# Designing a minibinder against the bacterial toxin HigB-1

Target sequence: MLWVSIVSANCPLDVLRILLLPYLLMILNYADKKTEKFAKGQFVKAFQGFEDQAEKRLAILNAATSLNDLRSLPSNRLESLRGDRAGQYSIRINQQYRICFKWPEDQQGASDVEIVDYH

Starting binder sequence: SEEKEELRKRIEELRKEHEELKKEIVEMMREEGASEKEIEKFKEVADKVLERFIKGGNLISVRMILRLVLKMSSEDMAELIKEELEQ

Backbone model:
């Protein structure tokens, strides 16, 4: 549980349900099963070795209220993609992996979220 | 200058929004059974994180700040702050 230690230092209660408040954004859906399983806390062999980095970046994506939020954190290295992924964006997990996603105009959360090998 | 005054007004707006959302989140934490220790820790971390982003000039939304405080471990938060504000 990535965030419990900040809030529940000495009394670990499940206050994480508060993160699903009616006014909070969340990832709308995933583009592949591996990313969806990983986001739900399941082990995914393909992501072995960088799980903590991926979890951190997914938490950032899930917390964002707009693309501007993501742009305002330089480590995201937010990019607007071209070619086969035109209309998508990416944020950096590490030198090899990124999270690709769409940001639908009528929604306040990322959709089609996918962890992608970028070399 | 006009640019400095505009920034000060934006920061004041962020602080006001932070206090309002923080109170709303605290109320929800109590409804879900959070202890007073958990609530005080949340307030402390939320205030510290906001001030570090303001000082660093990264004016992300208050709602995002508070979501991160609720979702990230203290280690991950410290790493994020270092990566974003010490570049």

All structures and binding outcomes described here are computed, not measured.

## Design 1: R63V

The starting binder is the first baseline, the design to beat. Its R63, in helix 3, rests against target Y23 and T65. What happens when this long, charged side chain becomes valine?

Result: The design ranks higher, and R63V joins the baseline. Valine touches the same target residues, although binder R67 loses contact with target L24. A compact side chain seems sufficient here, with no need for arginine's charge.

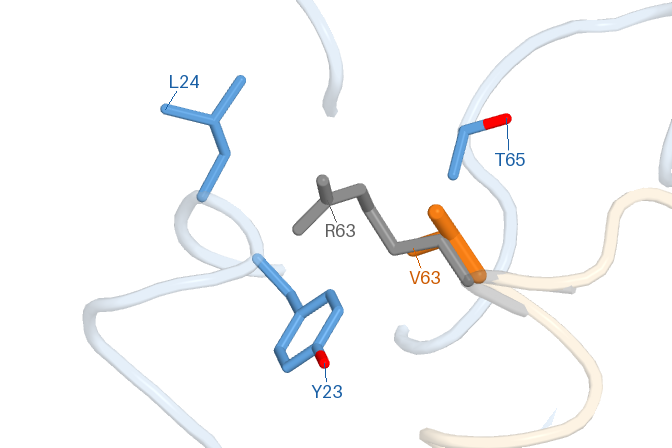
R63V near target Y23, L24 and T65, with the old side chain in gray, the new one in orange and target residues in blue. Throughout, dashed lines are the polar contacts of just the one model drawn; the discussion ignores those that don't recur across predictions.

## Design 2: K71E

Binder K71, in helix 3, only grazes target V7 and N62 in the starting model. How does reversing its charge play out?

Result: It ranks far lower and is dropped. The binder can no longer be placed reliably on the target, a large effect that such faint contacts do not explain.

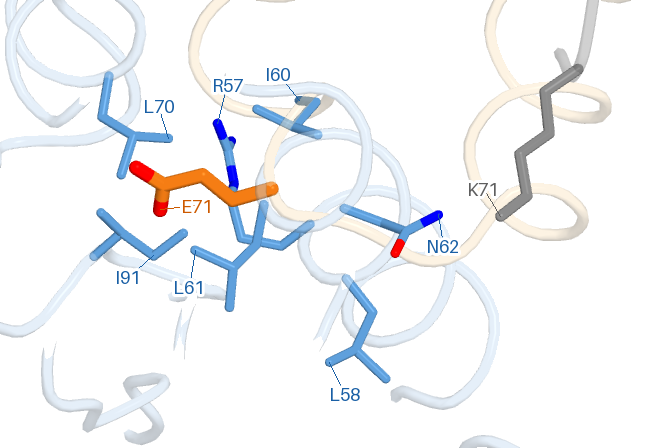
K71E with nearby target residues including R57, I60 and N62.

## Design 3: M72F

Binder M72 lies in the loop after helix 3 and leans on target I60. Does phenylalanine suit this spot?

Result: M72F ranks higher and is kept. The ring settles against target A59, and binder D76 gains a salt bridge to target K56, while binder R67 stops resting on target Y23. A rigid, nonpolar ring may fit this face of the target helix better than flexible methionine.

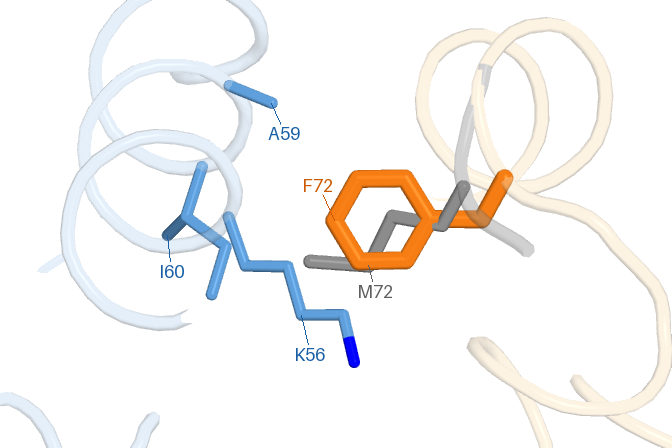
M72F beside target K56, A59 and I60.

## Design 4: E83Q

In binder helix 4, E83 forms a salt bridge with target R57 and touches target S75. What follows if glutamine removes the charge?

Result: The ranking is about the same, so the baseline stands. The binder shifts, Q83 finds no lasting partner, and binder D76 no longer lies against target K56. The salt bridge to R57 appears dispensable, perhaps because water competes well for exposed charges.

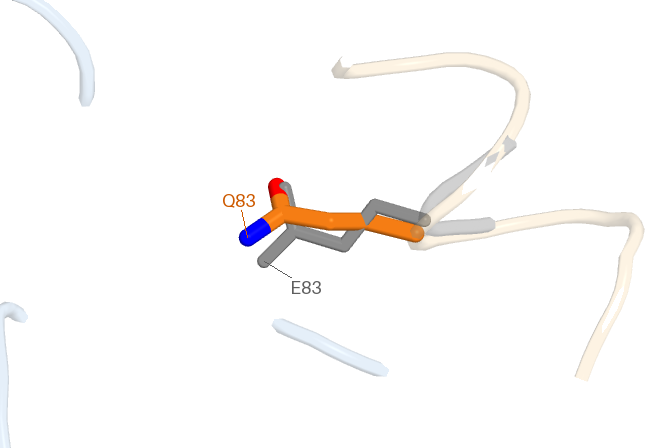
Close-up of the binder's E83Q swap.

## Design 5: A78R

Binder A78, in helix 4, has no consistent contact with the target. How does a large, positive arginine fare there?

Result: This design ranks far lower, with no dependable bound structure, and is set aside. The contacts offer no explanation. Arginine might repel nearby target K56, or disturb the binder's own fold.

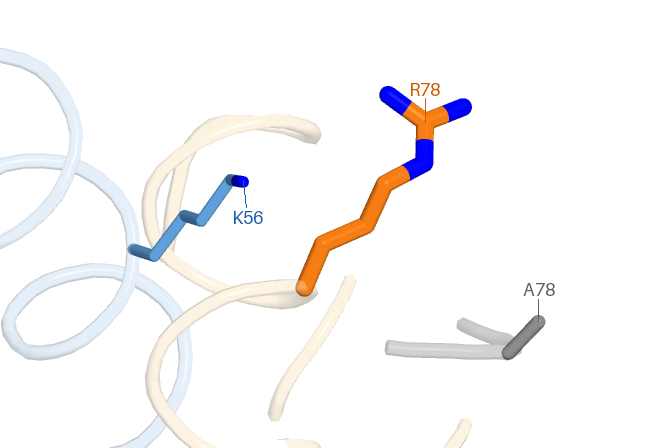
A78R near target K56.

## Design 6: M28L, E32K, S61T and D76H

In binder helix 1, M28 touches target L19, while E32 has no regular partner. Loop residue S61 hydrogen-bonds to target D69, including through the backbone, and D76 lies against target K56 and forms a salt bridge with it. What do these four swaps do together?

Result: The set ranks far lower and is discarded, leaving the binder's position uncertain. Losing the negative charge beside K56 or crowding the bonds to D69 could be responsible, but no swap can be singled out.

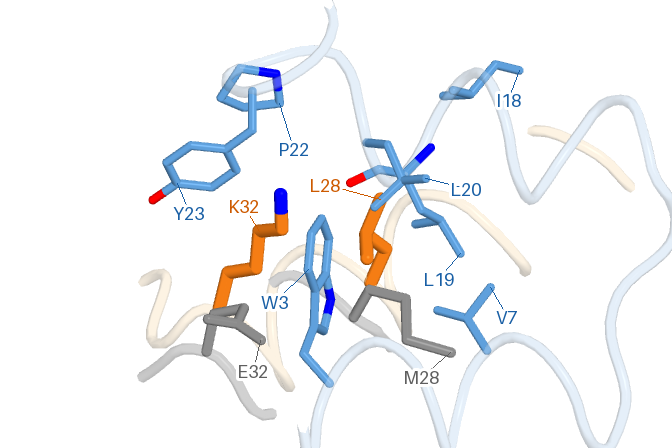
M28L and E32K near target residues including L19, L20 and Y23.

## Design 7: F53R, L66M, L70F and E79M

Binder F53, in helix 2, sits against target L73, and E79, in helix 4, forms a salt bridge with target K56. L66 and L70, in helix 3, make no consistent target contact. How does this combination compare with the baseline?

Result: It ranks far lower, without a trustworthy model of the complex, and none of it is kept. F53R puts a charge beside a nonpolar partner and E79M removes a charge pair. Either could hurt, as could altered packing around helix 3.

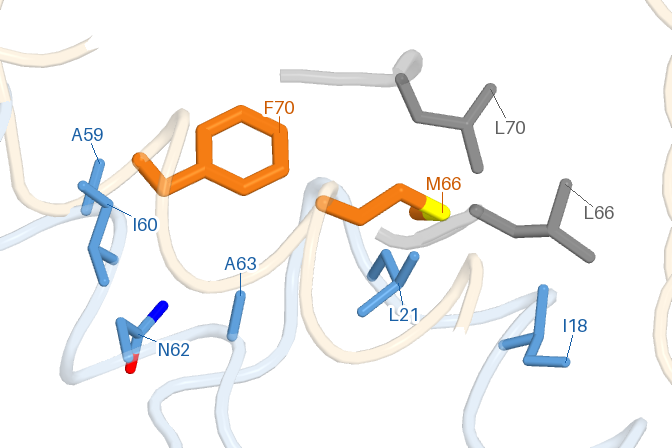
L70F and L66M near target residues including L21, I60 and A63.

## Design 8: Q87N

The binder's last residue, Q87, touches target P74. Does shortening it by one carbon matter?

Result: The design ranks about level with the baseline, which stays. The binder moves and asparagine no longer keeps contact with the target, suggesting that this end contributes little.

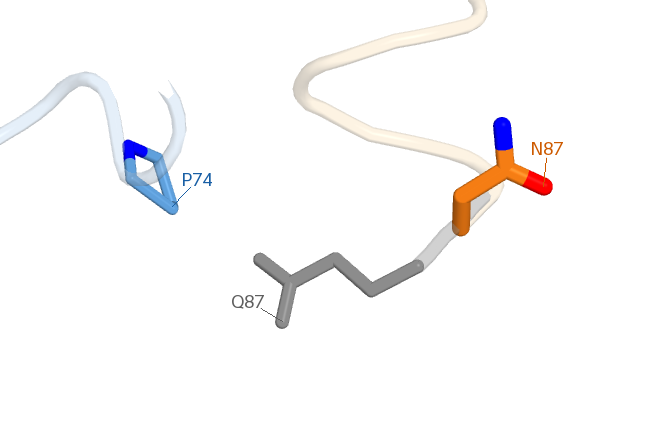
Q87N near target P74.

## Design 9: E84H

Binder E84, in helix 4, nestles against target L73 and S75 and hydrogen-bonds to both the backbone and side chain of S75. Can histidine play this role?

Result: E84H ranks far lower and is rejected. No reliable binding arrangement emerges. A carboxylate readily accepts hydrogen bonds from neighbouring backbone and hydroxyl groups, and histidine's ring probably cannot reproduce that geometry.

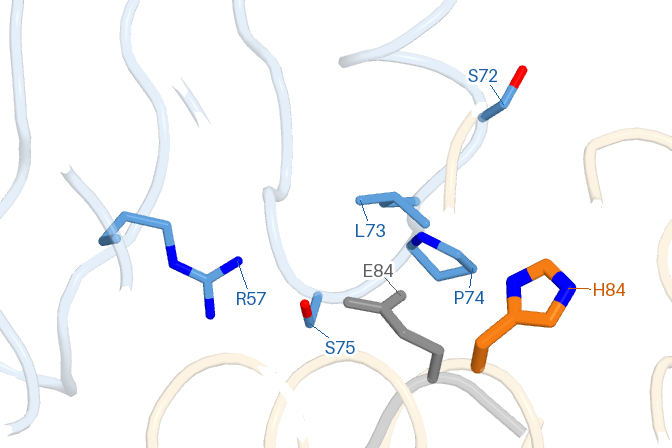
E84H beside target R57, L73, P74 and S75.

## Design 10: L68Y

Binder L68, in helix 3, fits against target I60 and A63. What does tyrosine do on this nonpolar patch?

Result: With tyrosine, the design ranks far lower and its placement becomes doubtful, so leucine stays. The ring may be too large for the space, and burying its hydroxyl could add to the cost.

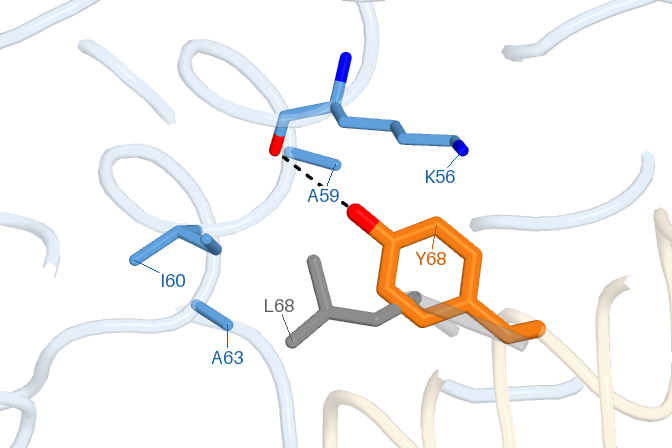
L68Y beside target K56, A59, I60 and A63.

## Design 11: N58D

From the loop before helix 3, binder N58 hydrogen-bonds to the backbone of target S72. How does aspartate, similar in shape but negative, compare?

Result: The swap ranks far lower, yields no convincing complex and is dropped. Asparagine can donate a hydrogen bond to a backbone carbonyl, whereas charged aspartate cannot, which is a likely reason.

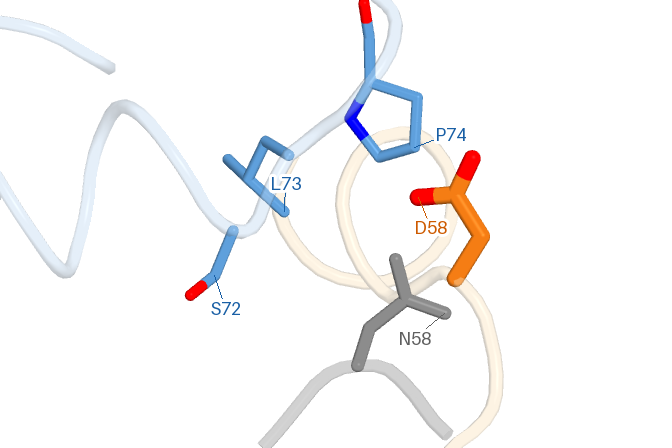
N58D beside target S72, L73 and P74.

## Design 12: L68W

Binder L68 is still the residue covering target I60 and A63. What happens with tryptophan, a broad ring system that has no hydroxyl?

Result: This too ranks far lower, with no well-defined placement, and the baseline keeps L68. Since tyrosine and tryptophan both fare poorly, excess bulk is the simplest inference.

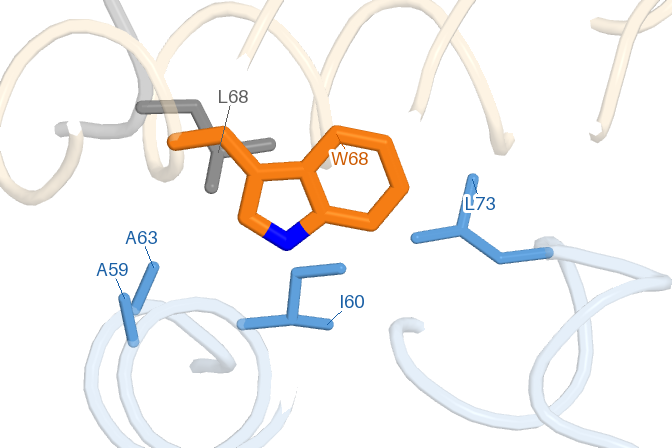
L68W beside target A59, I60, A63 and L73.

## Design 13: E84R

Binder E84 still touches target L73 and hydrogen-bonds to target S75. How does arginine, with its long reach and many hydrogen-bond donors, fare instead?

Result: Arginine ranks far lower and is not kept. The binder's location is again unresolved. Like histidine, arginine lacks the carboxylate that seems to suit S75, and its charge may also be unwelcome near target R57.

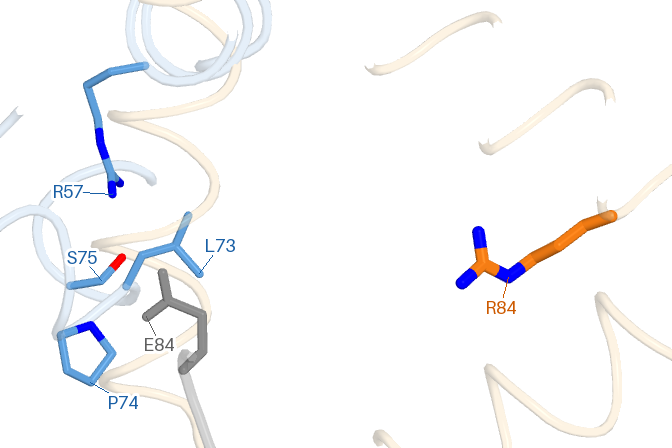
E84R beside target R57, L73, P74 and S75.

## Design 14: E83Y

Binder E83 pairs with target R57 and touches target S75. What difference does an aromatic side chain make?

Result: The design ranks neither clearly higher nor lower, so E83 remains. The binder repositions, and tyrosine retains the S75 contact without the salt bridge. Together with E83Q, this suggests that position 83 is far more tolerant than its neighbour, 84.

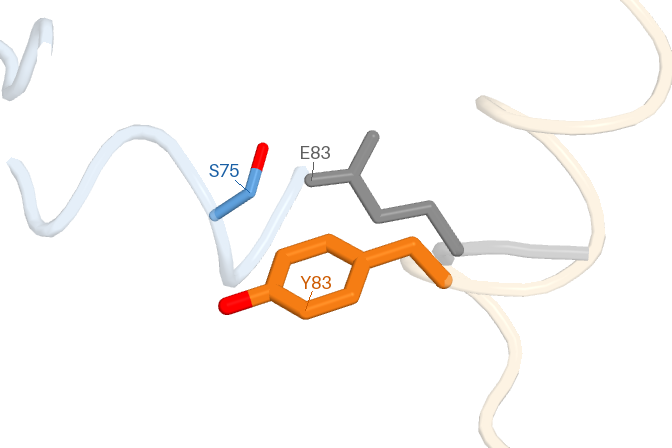
E83Y beside target S75.

## Design 15: L14K, M28F, V63P and K71E

In binder helix 1, L14 has no regular target contact and M28 touches target L19. In helix 3, V63 meets target T65, and K71 now lies against target A59. What is the combined effect of these four swaps?

Result: The combination ranks higher, and all four enter the baseline. In a shifted arrangement, F28 spreads over target L19, L20 and L21, E71 hydrogen-bonds to target N62, P63 only brushes target T65, and K14 has no steady partner. Binder F72 gains contact with target I60. Meanwhile, binder I60 leaves target S72, and binder S61 loses its backbone hydrogen bond to target D69.

The broader nonpolar contact at F28 is a plausible contributor, but no swap is isolated. K71E ranks far lower alone in design 2, so its effect seems to depend on the surrounding sequence.

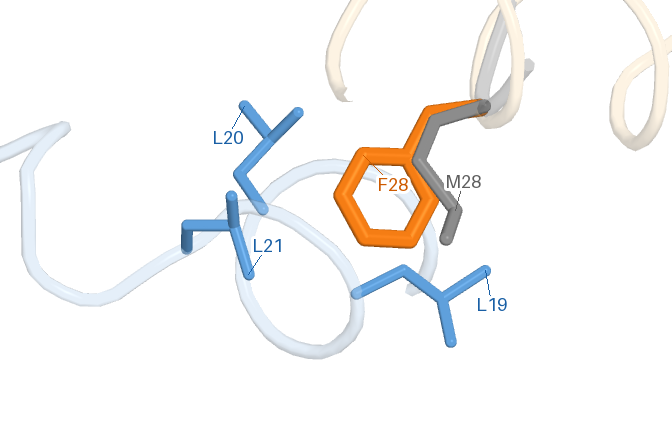
M28F beside target L19, L20 and L21.

## Design 16: F28Y

Binder F28 covers target L19, L20 and L21. What changes when its ring gains a hydroxyl?

Result: The ranking barely moves, and F28 is retained. Tyrosine rests on target Y23 instead, while binder R67 loses its hydrogen bond to the backbone of target A63. This nonpolar stretch appears to offer an aromatic ring more than one comparable resting place.

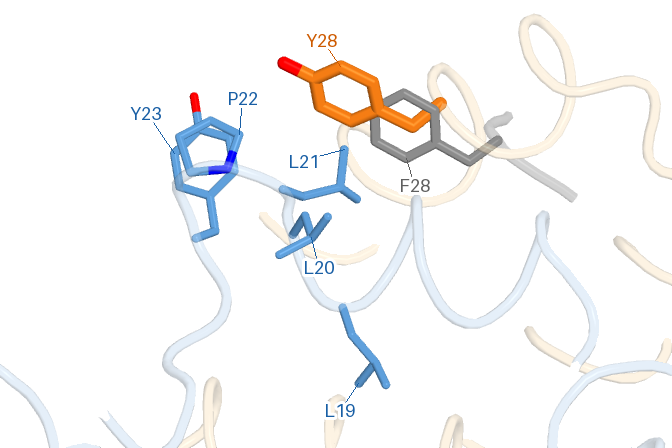
F28Y beside target L19, L20, L21, P22 and Y23.

## Design 17: G57D

Binder G57, in the loop before helix 3, has no lasting contact with the target. What comes of replacing this flexible residue with aspartate?

Result: G57D ranks higher and becomes part of the baseline. Aspartate makes no consistent target contact either, but the binder shifts and its S61 regains the backbone hydrogen bond to target D69. The benefit may be indirect, through a less flexible loop.

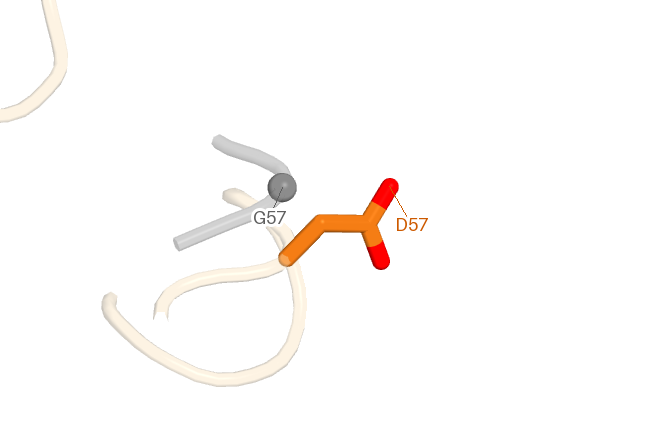
Close-up of the binder's G57D swap.

## The final design

Design 17 is the best overall. It ranks far higher than the start and has a confidently predicted interface, carrying L14K, M28F, G57D, R63P, K71E and M72F.

Final binder sequence: SEEKEELRKRIEEKRKEHEELKKEIVEFMREEGASEKEIEKFKEVADKVLERFIKGDNLISVPMILRLVLEFSSEDMAELIKEELEQ

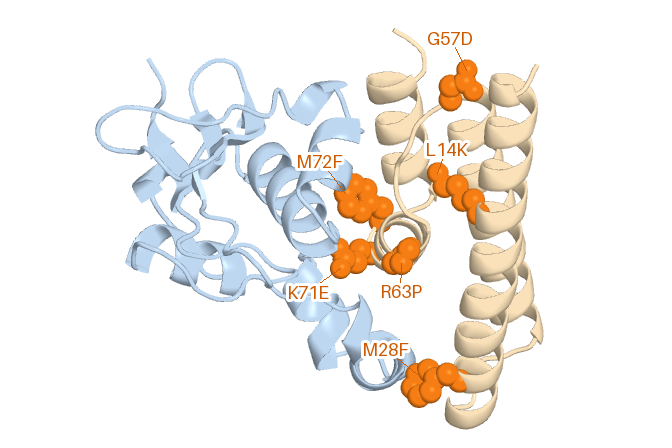
The whole final complex, with the target in pale blue, the binder in pale orange and side chains that differ from the start as orange spheres.

## What the predictions favor against HigB-1

The predictions favor well-fitted nonpolar side chains along the target helix bearing A59, I60 and A63. Binder M64, L68 and F72 cover this face, with leucine preferred at 68 and phenylalanine at 72. In the final model, binder F28 meets target V15, L16 and L19, binder L70 also touches L16, and binder F53 rests on target L73. Tyrosine does about as well as phenylalanine at 28.

Among polar contacts, the clearest preferences are for binder N58 at the backbone of target S72 and binder E84 at target S75. The model also has binder S61 bonding to target D69, binder R67 to the backbone of target Y23 and A63, and acidic binder D76 and E79 pairing with target K56, though none of these is tested alone.

Binder positions 83 and 87 tolerate the swaps tried. Position 63 favors valine over arginine, and 57 favors aspartate over glycine despite making no steady contact. The predictions argue against large aromatics at 68, aspartate at 58, histidine or arginine at 84, and arginine at 78. Glutamate at 71 is supported only alongside other swaps.